Changing a minibinder against a PaaI family thioesterase

A phenylalanine, with its flat and nonpolar ring, stands out on one beta strand of the target, a PaaI family thioesterase from Haloarculaceae. Around it lie strands and loops that mix small, polar and acidic residues. The binder was an 86-residue miniprotein, and each variant was compared with the current lead, the best design up to that point. All structures and binding effects described here were predicted by computation, and none was measured.

Target sequence: MTDEPPPERNISDDQYGSNTGFNPSGDNPLEQLREHAAEHPLIDEMGITFESFEDGTLRASIPHNDQWSNPGMEGALHGGMVVAYLDTVMGFTIMASVADQPLTSGPTINLNTNFLSPANDALFATGEIVRTGASSAVVDGTLENADTGEAVATAQGVWRVYTDD

Starting binder: GKMELKEIEVKPIGEDRLLVILILKDENGKEHKLSIFAQYDEDNVDKFEILNKKIWNKLTEDSKEKVIEAMKEKVKIFLKEERRRQ

Predicted complex (target, then binder):
């Protein structure tokens, strides 16, 4: 068993665990995801509305946010914010998917993003579980223009998963 | 400029939420899309969120009121139709 370095002393488990260790109940995982997001300052600011969770797929809607747009690109979101939206929605997909299992979602291990068109309108986001193992989960993500249905970005990533005792 | 409402489309997006797409025509005849996320209770819009703030901010207050009234009425019709089909 490899020893992990201790976490930074000034970072509480609640703060780090809320991003990666929150495990909503199986009764109403969508409502608990909404509450979890509202308590996280960055995620709350991002303005994500979680619309449905069915069959391992989380669907969300995102209004366009001019404050994170590139100047001179017709209001397209900064690419880093596109990635942040995907990371958030895909991570929440894991949280919802393990709600009724002896598993707890953990942090992002990797995230590969393809930028397909400018994010200059409101977006629909989708996170879809590809597989969940004892130590990790694979999730597909998409962003599409909410008005036209055009693909804005796609992603696949891996999240750490912990088995509850 | 004034913008006139031409068309409204309603699409389900979640448990109690809809995407409402409105087509507005400006004084030059150019069409613009205005999109709204609407949350409803029974047959009535409870809350809504404007998605295309650039277009919304160009509307007069009178036009904004007309858009919201039209959206609410179309949603009510849509939801009654959906209930009858089920």
């Amino acid at each position: 068993m490899t020893d992990e370095p201790p976490p930074e002393r000034n970072i509480s488990d609640d703060q780090y665990g809320s991003n990666t260790g929150f495990n909503p109940s199986g009764d109403n995982p969508l409502e608990q995801l909404r509450e979890h997001a509202a308590e996280h300052p960055l995620i709350d600011e991002m303005g994500i509305t979680f619309e449905s969770f069915e069959d391992g797929t989380l669907r969300a809607s995102i209004p366009h946010n001019d404050q994170w747009s590139n100047p001179g690109m017709e209001g397209a979101l900064h690419g880093g914010m596109v990635v942040a939206y995907l990371d958030t929605v895909m991570g929440f997909t894991i949280m919802a998917s393990v709600a009724d299992q002896p598993l707890t979602s953990g942090p992002t291990i990797n995230l590969n993003t393809n930028f397909l068109s400018p994010a200059n309108d409101a977006l629909f986001a989708t996170g879809e579980i590809v597989r969940t193992g004892a130590s990790s989960a694979v999730v597909d993500g998409t962003l599409e223009n909410a008005d036209t249905g055009e693909a804005v970005a796609t992603a696949q990533g891996v999240w750490r998963v912990y088995t509850d005792d | 400029g004034k913008m006139e409402l031409k068309e409204i489309e309603v699409k389900p997006i979640g448990e109690d939420r809809l995407l409402v797409i409105l087509i507005l025509k400006d004084e030059n005849g150019k069409e613009h899309k205005l999109s709204i996320f609407a949350q409803y209770d029974e047959d009535n819009v409870d809350k809504f969120e404007i998605l295309n703030k650039k277009i919304w901010n160009k509307l007069t207050e009178d036009s904004k009121e007309k858009v919201i009234e039209a959206m609410k009425e179309k949603v009510k019709i849509f939801l009654k139709e959906e209930r009858r089909r089920q």

The first variant, L19V, made the modelled interface deteriorate. Valine shortened a hydrophobic side chain on the binder's second strand. Neither the starting design nor the variant had a reliable placement on the target, so no contact could explain the difference.

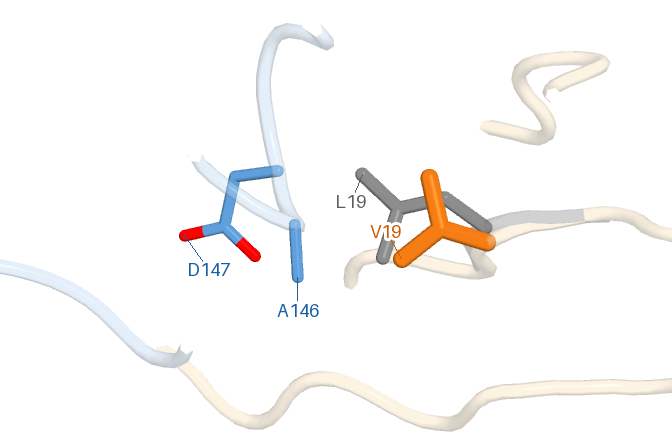
L19V near target Ala146 and Asp147, with the old side chain in gray, the new one in orange and target residues in blue. The close-ups each come from a single predicted structure, whose polar contacts are dashed; the description keeps to bonds found in a majority of the models.

With I13S, the modelled interface deteriorated too. A branched hydrophobic residue on the binder's first strand became a small polar one, and the binding position remained uncertain.

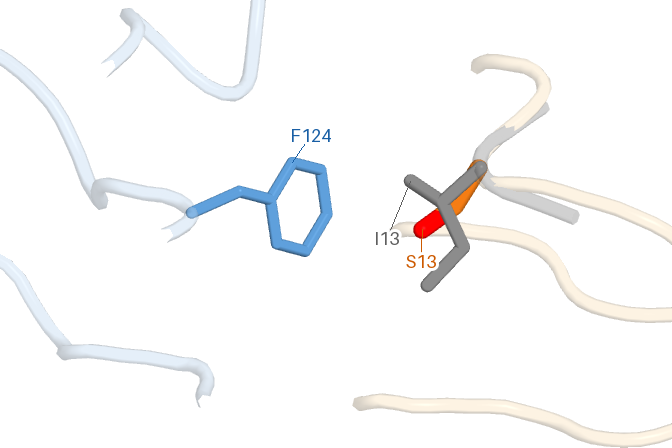
I13S near target Phe124.

E49K also brought a deterioration. It reversed a charge on the binder's fourth strand, but without a trustworthy pose the result could not be tied to any target residue.

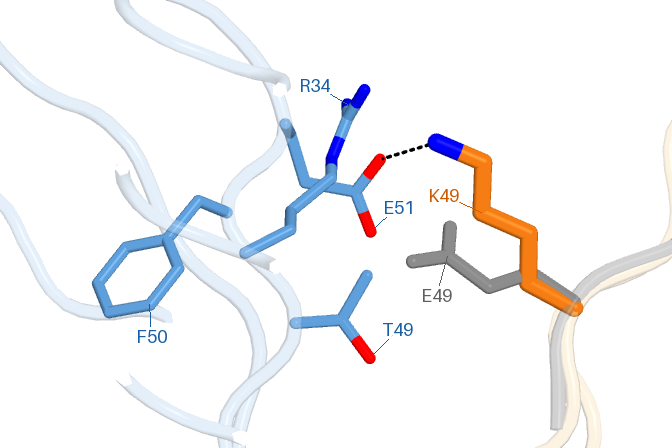
E49K near target Arg34, Thr49, Phe50 and Glu51.

R17K left the modelled interface poorer. On the second strand, lysine kept the positive charge but gave up arginine's broad, hydrogen-bonding guanidinium group. The binder still had no settled position.

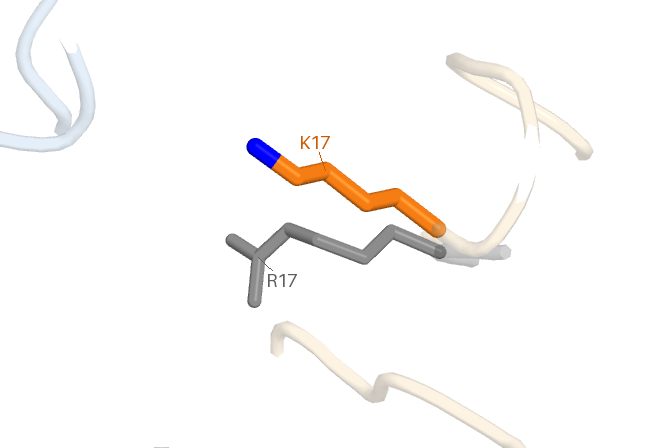
R17K, with no target residue close enough to be drawn.

After S35N, the modelled interface again deteriorated. An amide replaced a compact hydroxyl on the third strand, and there were no dependable contacts to compare.

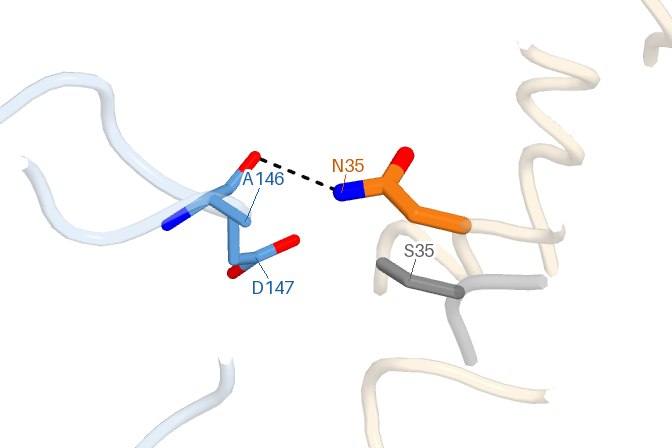
S35N near target Ala146 and Asp147.

I13V and S35H, made together, caused a deterioration as well. One trimmed a side chain and the other added an imidazole ring. Their effects could not be separated, the pose stayed unresolved, and the starting design remained the current lead.

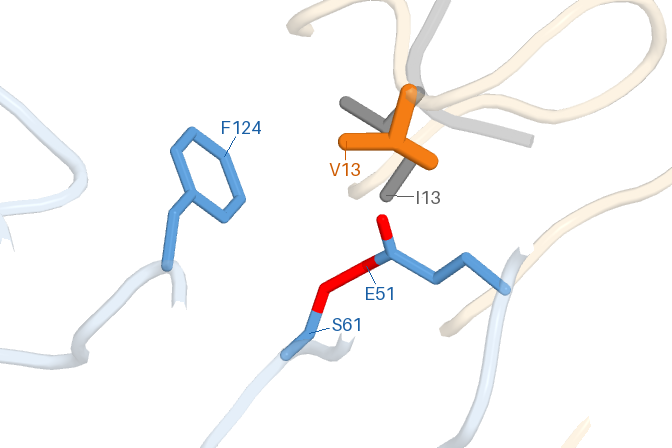
I13V near target Glu51, Ser61 and Phe124.

L51F improved the modelled interface and was carried forward. The binder now had a credible pose, in which its Leu19 rested against target Phe124 and Ala146. The new phenylalanine, in a loop after the fourth strand, only grazed target Pro63, so its own contact hardly explained the gain.

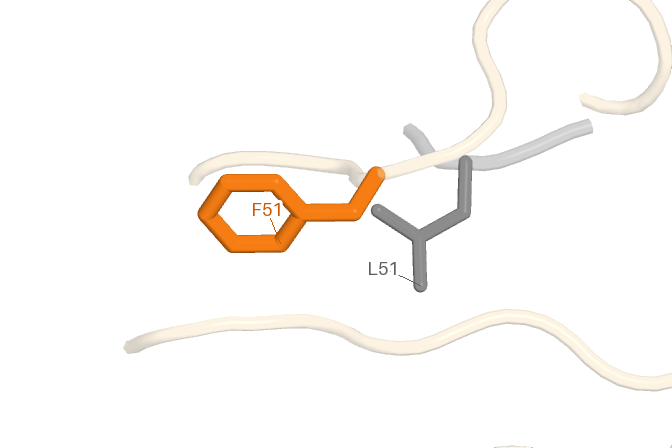
L51F, with no target residue close enough to be drawn.

With E49Q, the modelled interface deteriorated sharply. Binder Glu49 had made no persistent contact with the target, yet swapping its carboxylate for a neutral amide left no reliable pose. The contacts offered no reason for this.

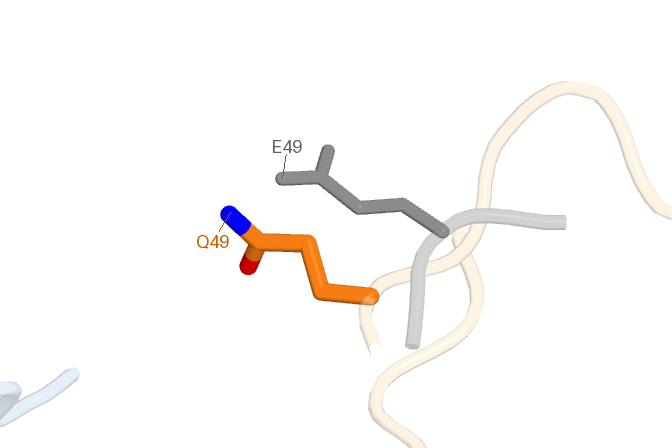
E49Q, with no target residue close enough to be drawn.

F48Y likewise produced a large deterioration. Binder Phe48, on the fourth strand, had no lasting hold on the target, but adding a hydroxyl to its ring cost the design its pose. An effect on the binder's own packing was one possibility.

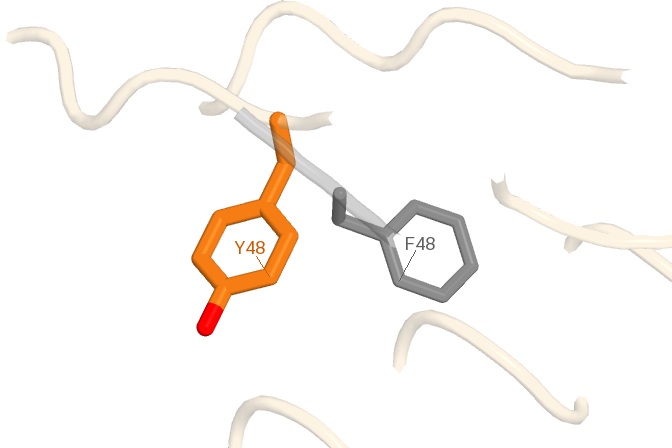
F48Y, with no target residue close enough to be drawn.

L19F made the modelled interface much poorer. Leucine had lain against target Phe124 and Ala146, whereas with phenylalanine the binder could no longer be placed with confidence. The larger ring may not have suited this particular arrangement of the two proteins.

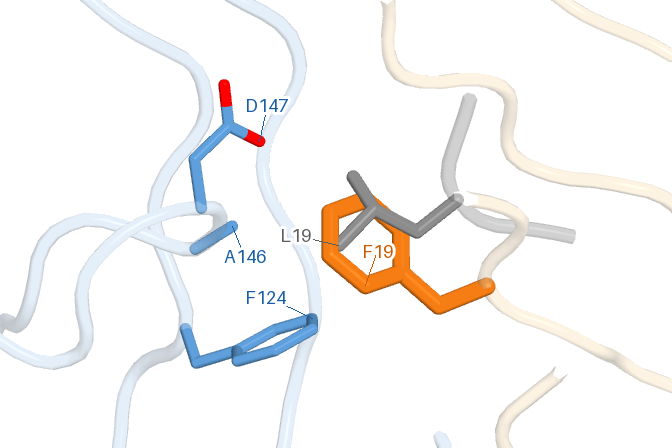
L19F near target Phe124, Ala146 and Asp147.

D46I and F51A together improved the modelled interface greatly, and this variant became the current lead. Position 46, on the binder's fourth strand, had no consistent target contact before or after. Where Phe51 had brushed target Pro63, Ala51 formed a backbone-to-backbone hydrogen bond with target His64. A small side chain may have let the main chains approach, although the pairing prevented crediting either change alone.

The pose also shifted. Binder Ile13 came to rest on target Glu51, binder Ser35 hydrogen-bonded to target Asp147, and binder Glu49 met target Pro63. In exchange, the binder lost the hydrogen bond from its Arg17 to target Thr49, the packing of its Leu19 on target Ala146, and the salt bridge from its Lys33 to target Asp147.

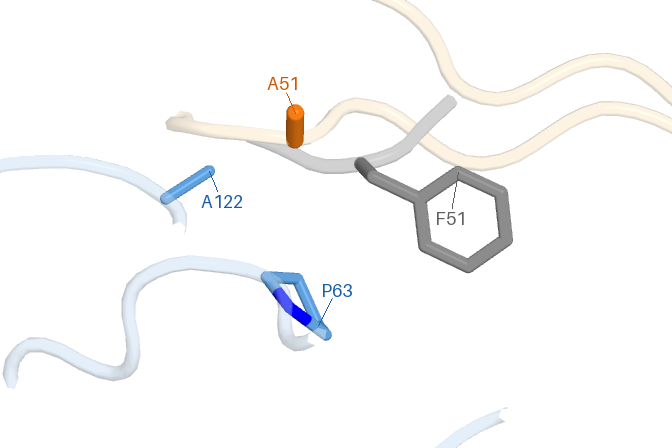
F51A near target Pro63 and Ala122.

L19F, made on this new lead, improved the modelled interface and was kept. Leucine had been touching only target Phe124, while phenylalanine reached Ala146 as well. Binder Lys33 also gained a hydrogen bond to the backbone of target Asp147. The shifted pose had probably opened room for a ring on this nonpolar patch, which would explain how a change that was harmful earlier could now help.

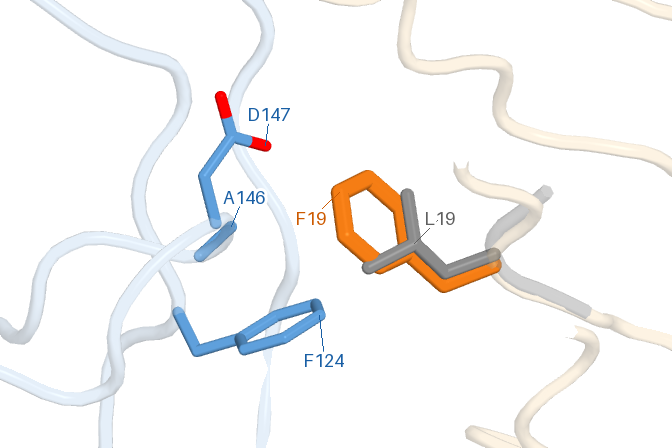
L19F near target Phe124, Ala146 and Asp147.

When F19L and A51L were combined, the modelled interface deteriorated severely. No dependable pose remained to support the packing at position 19 or the backbone bond to target His64. The earlier lead with Ile46 and Ala51 had docked well with Leu19, and it differed from this variant only at position 51, which implicated the leucine there. Crowding of the backbone bond was a plausible cause, though size could not be the whole story, since phenylalanine had once done better than leucine.

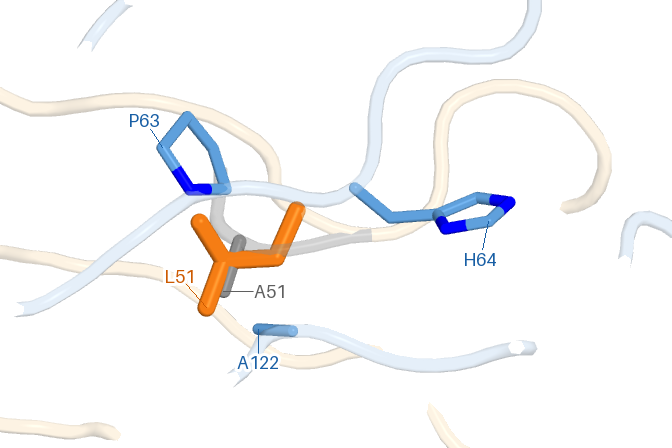
A51L near target Pro63, His64 and Ala122.

E49Q with K54R left the modelled interface essentially unchanged, and the pair was not kept. Glutamine lay against target Pro63 as glutamate had. In the binder's loop, Lys54 had only skimmed target Glu74, whereas arginine made a salt bridge with target Asp121 and a hydrogen bond to the backbone of target Asn120. These attractive-looking contacts brought no net gain. Either both changes were neutral, or one offset the other.

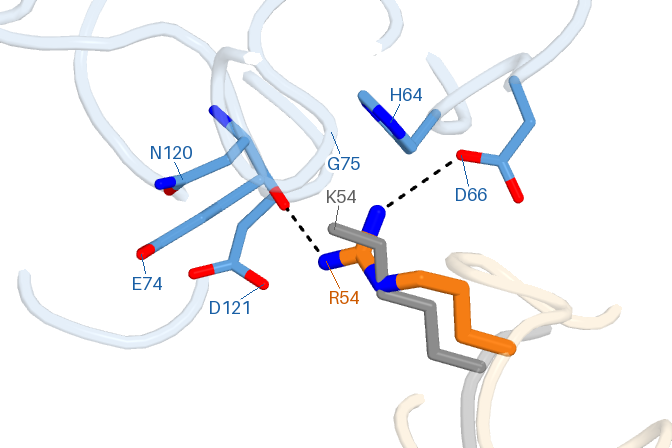
K54R near target His64, Glu74, Asn120 and Asp121.

K33M caused the modelled interface to deteriorate. On the binder's third strand, methionine still lay against target Asp147, but the hydrogen bond to that residue's backbone was gone. Methionine has a similar reach to lysine without the charged amino group, so that group was probably what suited this acidic loop.

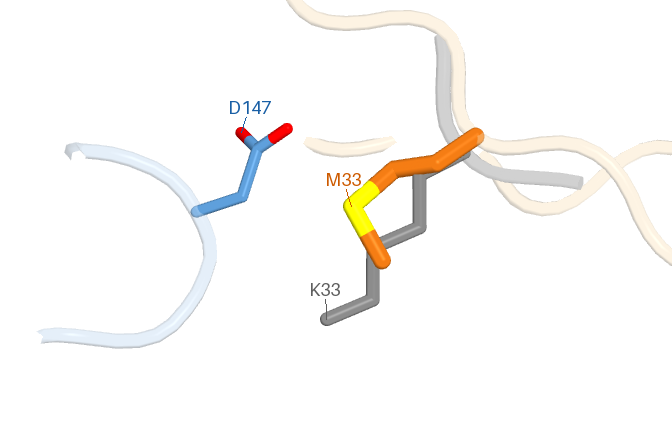
K33M near target Asp147.

A large deterioration followed I13E. Like isoleucine, glutamate touched target Glu51 and Phe124, and it added packing and a salt bridge with target Arg59. However, binder Lys33 and Asn52 lost their hydrogen bonds to the backbones of target Asp147 and Asn120, respectively. A carboxylate beside another acid and a nonpolar ring likely cost more than the salt bridge returned.

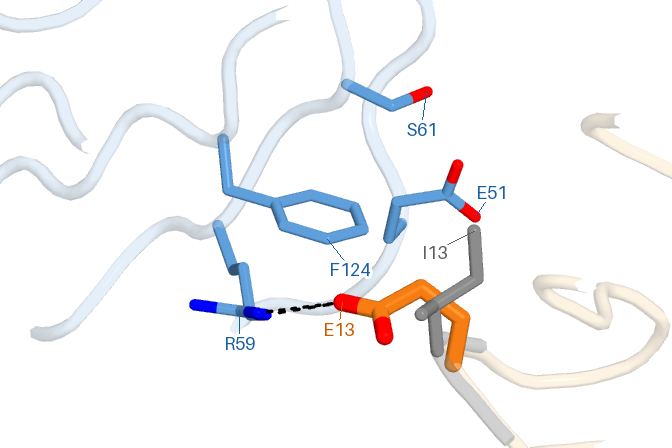
I13E near target Glu51, Arg59, Ser61 and Phe124.

E49D made no appreciable difference to the modelled interface and was not adopted. The shorter aspartate kept the negative charge but no longer held against target Pro63, suggesting that this contact contributed little.

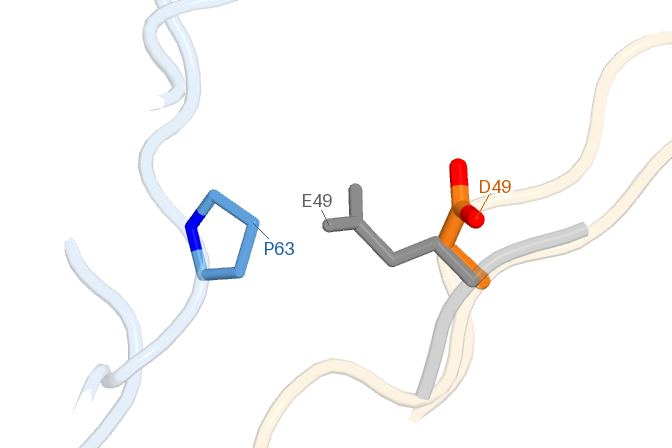
E49D near target Pro63.

With E49F, the modelled interface deteriorated. Phenylalanine lay on target Pro63 just as glutamate had, and although aromatic rings often pair well with proline, this one brought no benefit. The contacts did not account for the loss, but the position appeared to prefer an acid to a bulky nonpolar group.

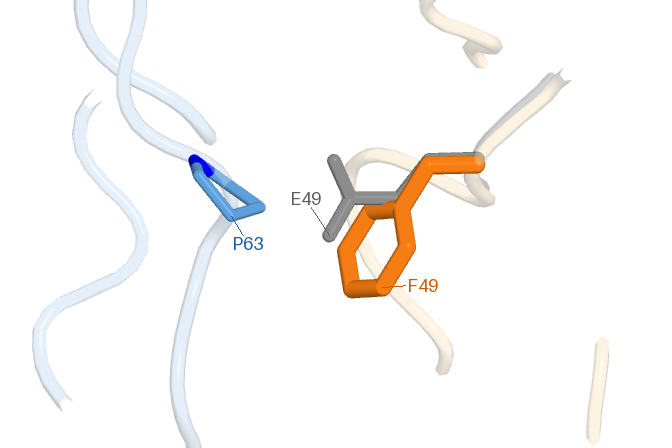
E49F near target Pro63.

The best design overall carried L19F, D46I and L51A, the last reached by way of phenylalanine. Its modelled interface was far better than that of the starting design and was predicted with confidence.

Final binder: GKMELKEIEVKPIGEDRLFVILILKDENGKEHKLSIFAQYDEDNVIKFEIANKKIWNKLTEDSKEKVIEAMKEKVKIFLKEERRRQ

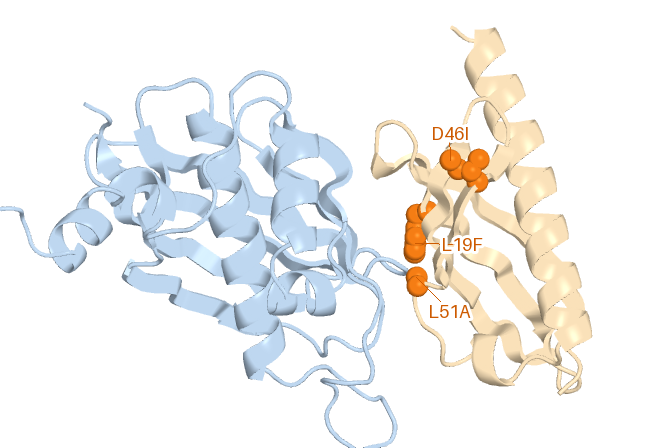
The final complex, with the target in pale blue, the binder in pale orange and the side chains that differ from the start as orange spheres.

For this target, the predictions favored a binder whose strands laid hydrophobic side chains around target Phe124. Binder Ile13 covered that ring and target Glu51, while binder Phe19 spanned the ring and target Ala146, an advantage seen only after the pose had shifted. Binder Phe37, which was never varied, lay across target Ser61, Ile62, Pro63 and Ala122.

Around this packing, the favored design met the target's acids with hydrogen-bond donors. Binder Arg17 formed a salt bridge with target Glu51, hydrogen-bonded to Ser61 and rested on Thr49. Binder Lys33 and Ser35 both bonded to target Asp147. In the binder's loop, the small Ala51 paired its backbone with target His64, while Asn52 lay against that histidine and bonded to target Asn120 and Asp121. Binder position 49 did equally well with glutamate or aspartate. Ile46 belonged to the favored design, but its own contribution was not established.

In this pose, the predictions argued against an acid at binder position 13, loss of the amino group at 33, an aromatic ring at 49 and leucine at 51. They also gave no reason to value a new salt bridge for its own sake, especially when it came at the expense of hydrogen bonds to the target's backbone.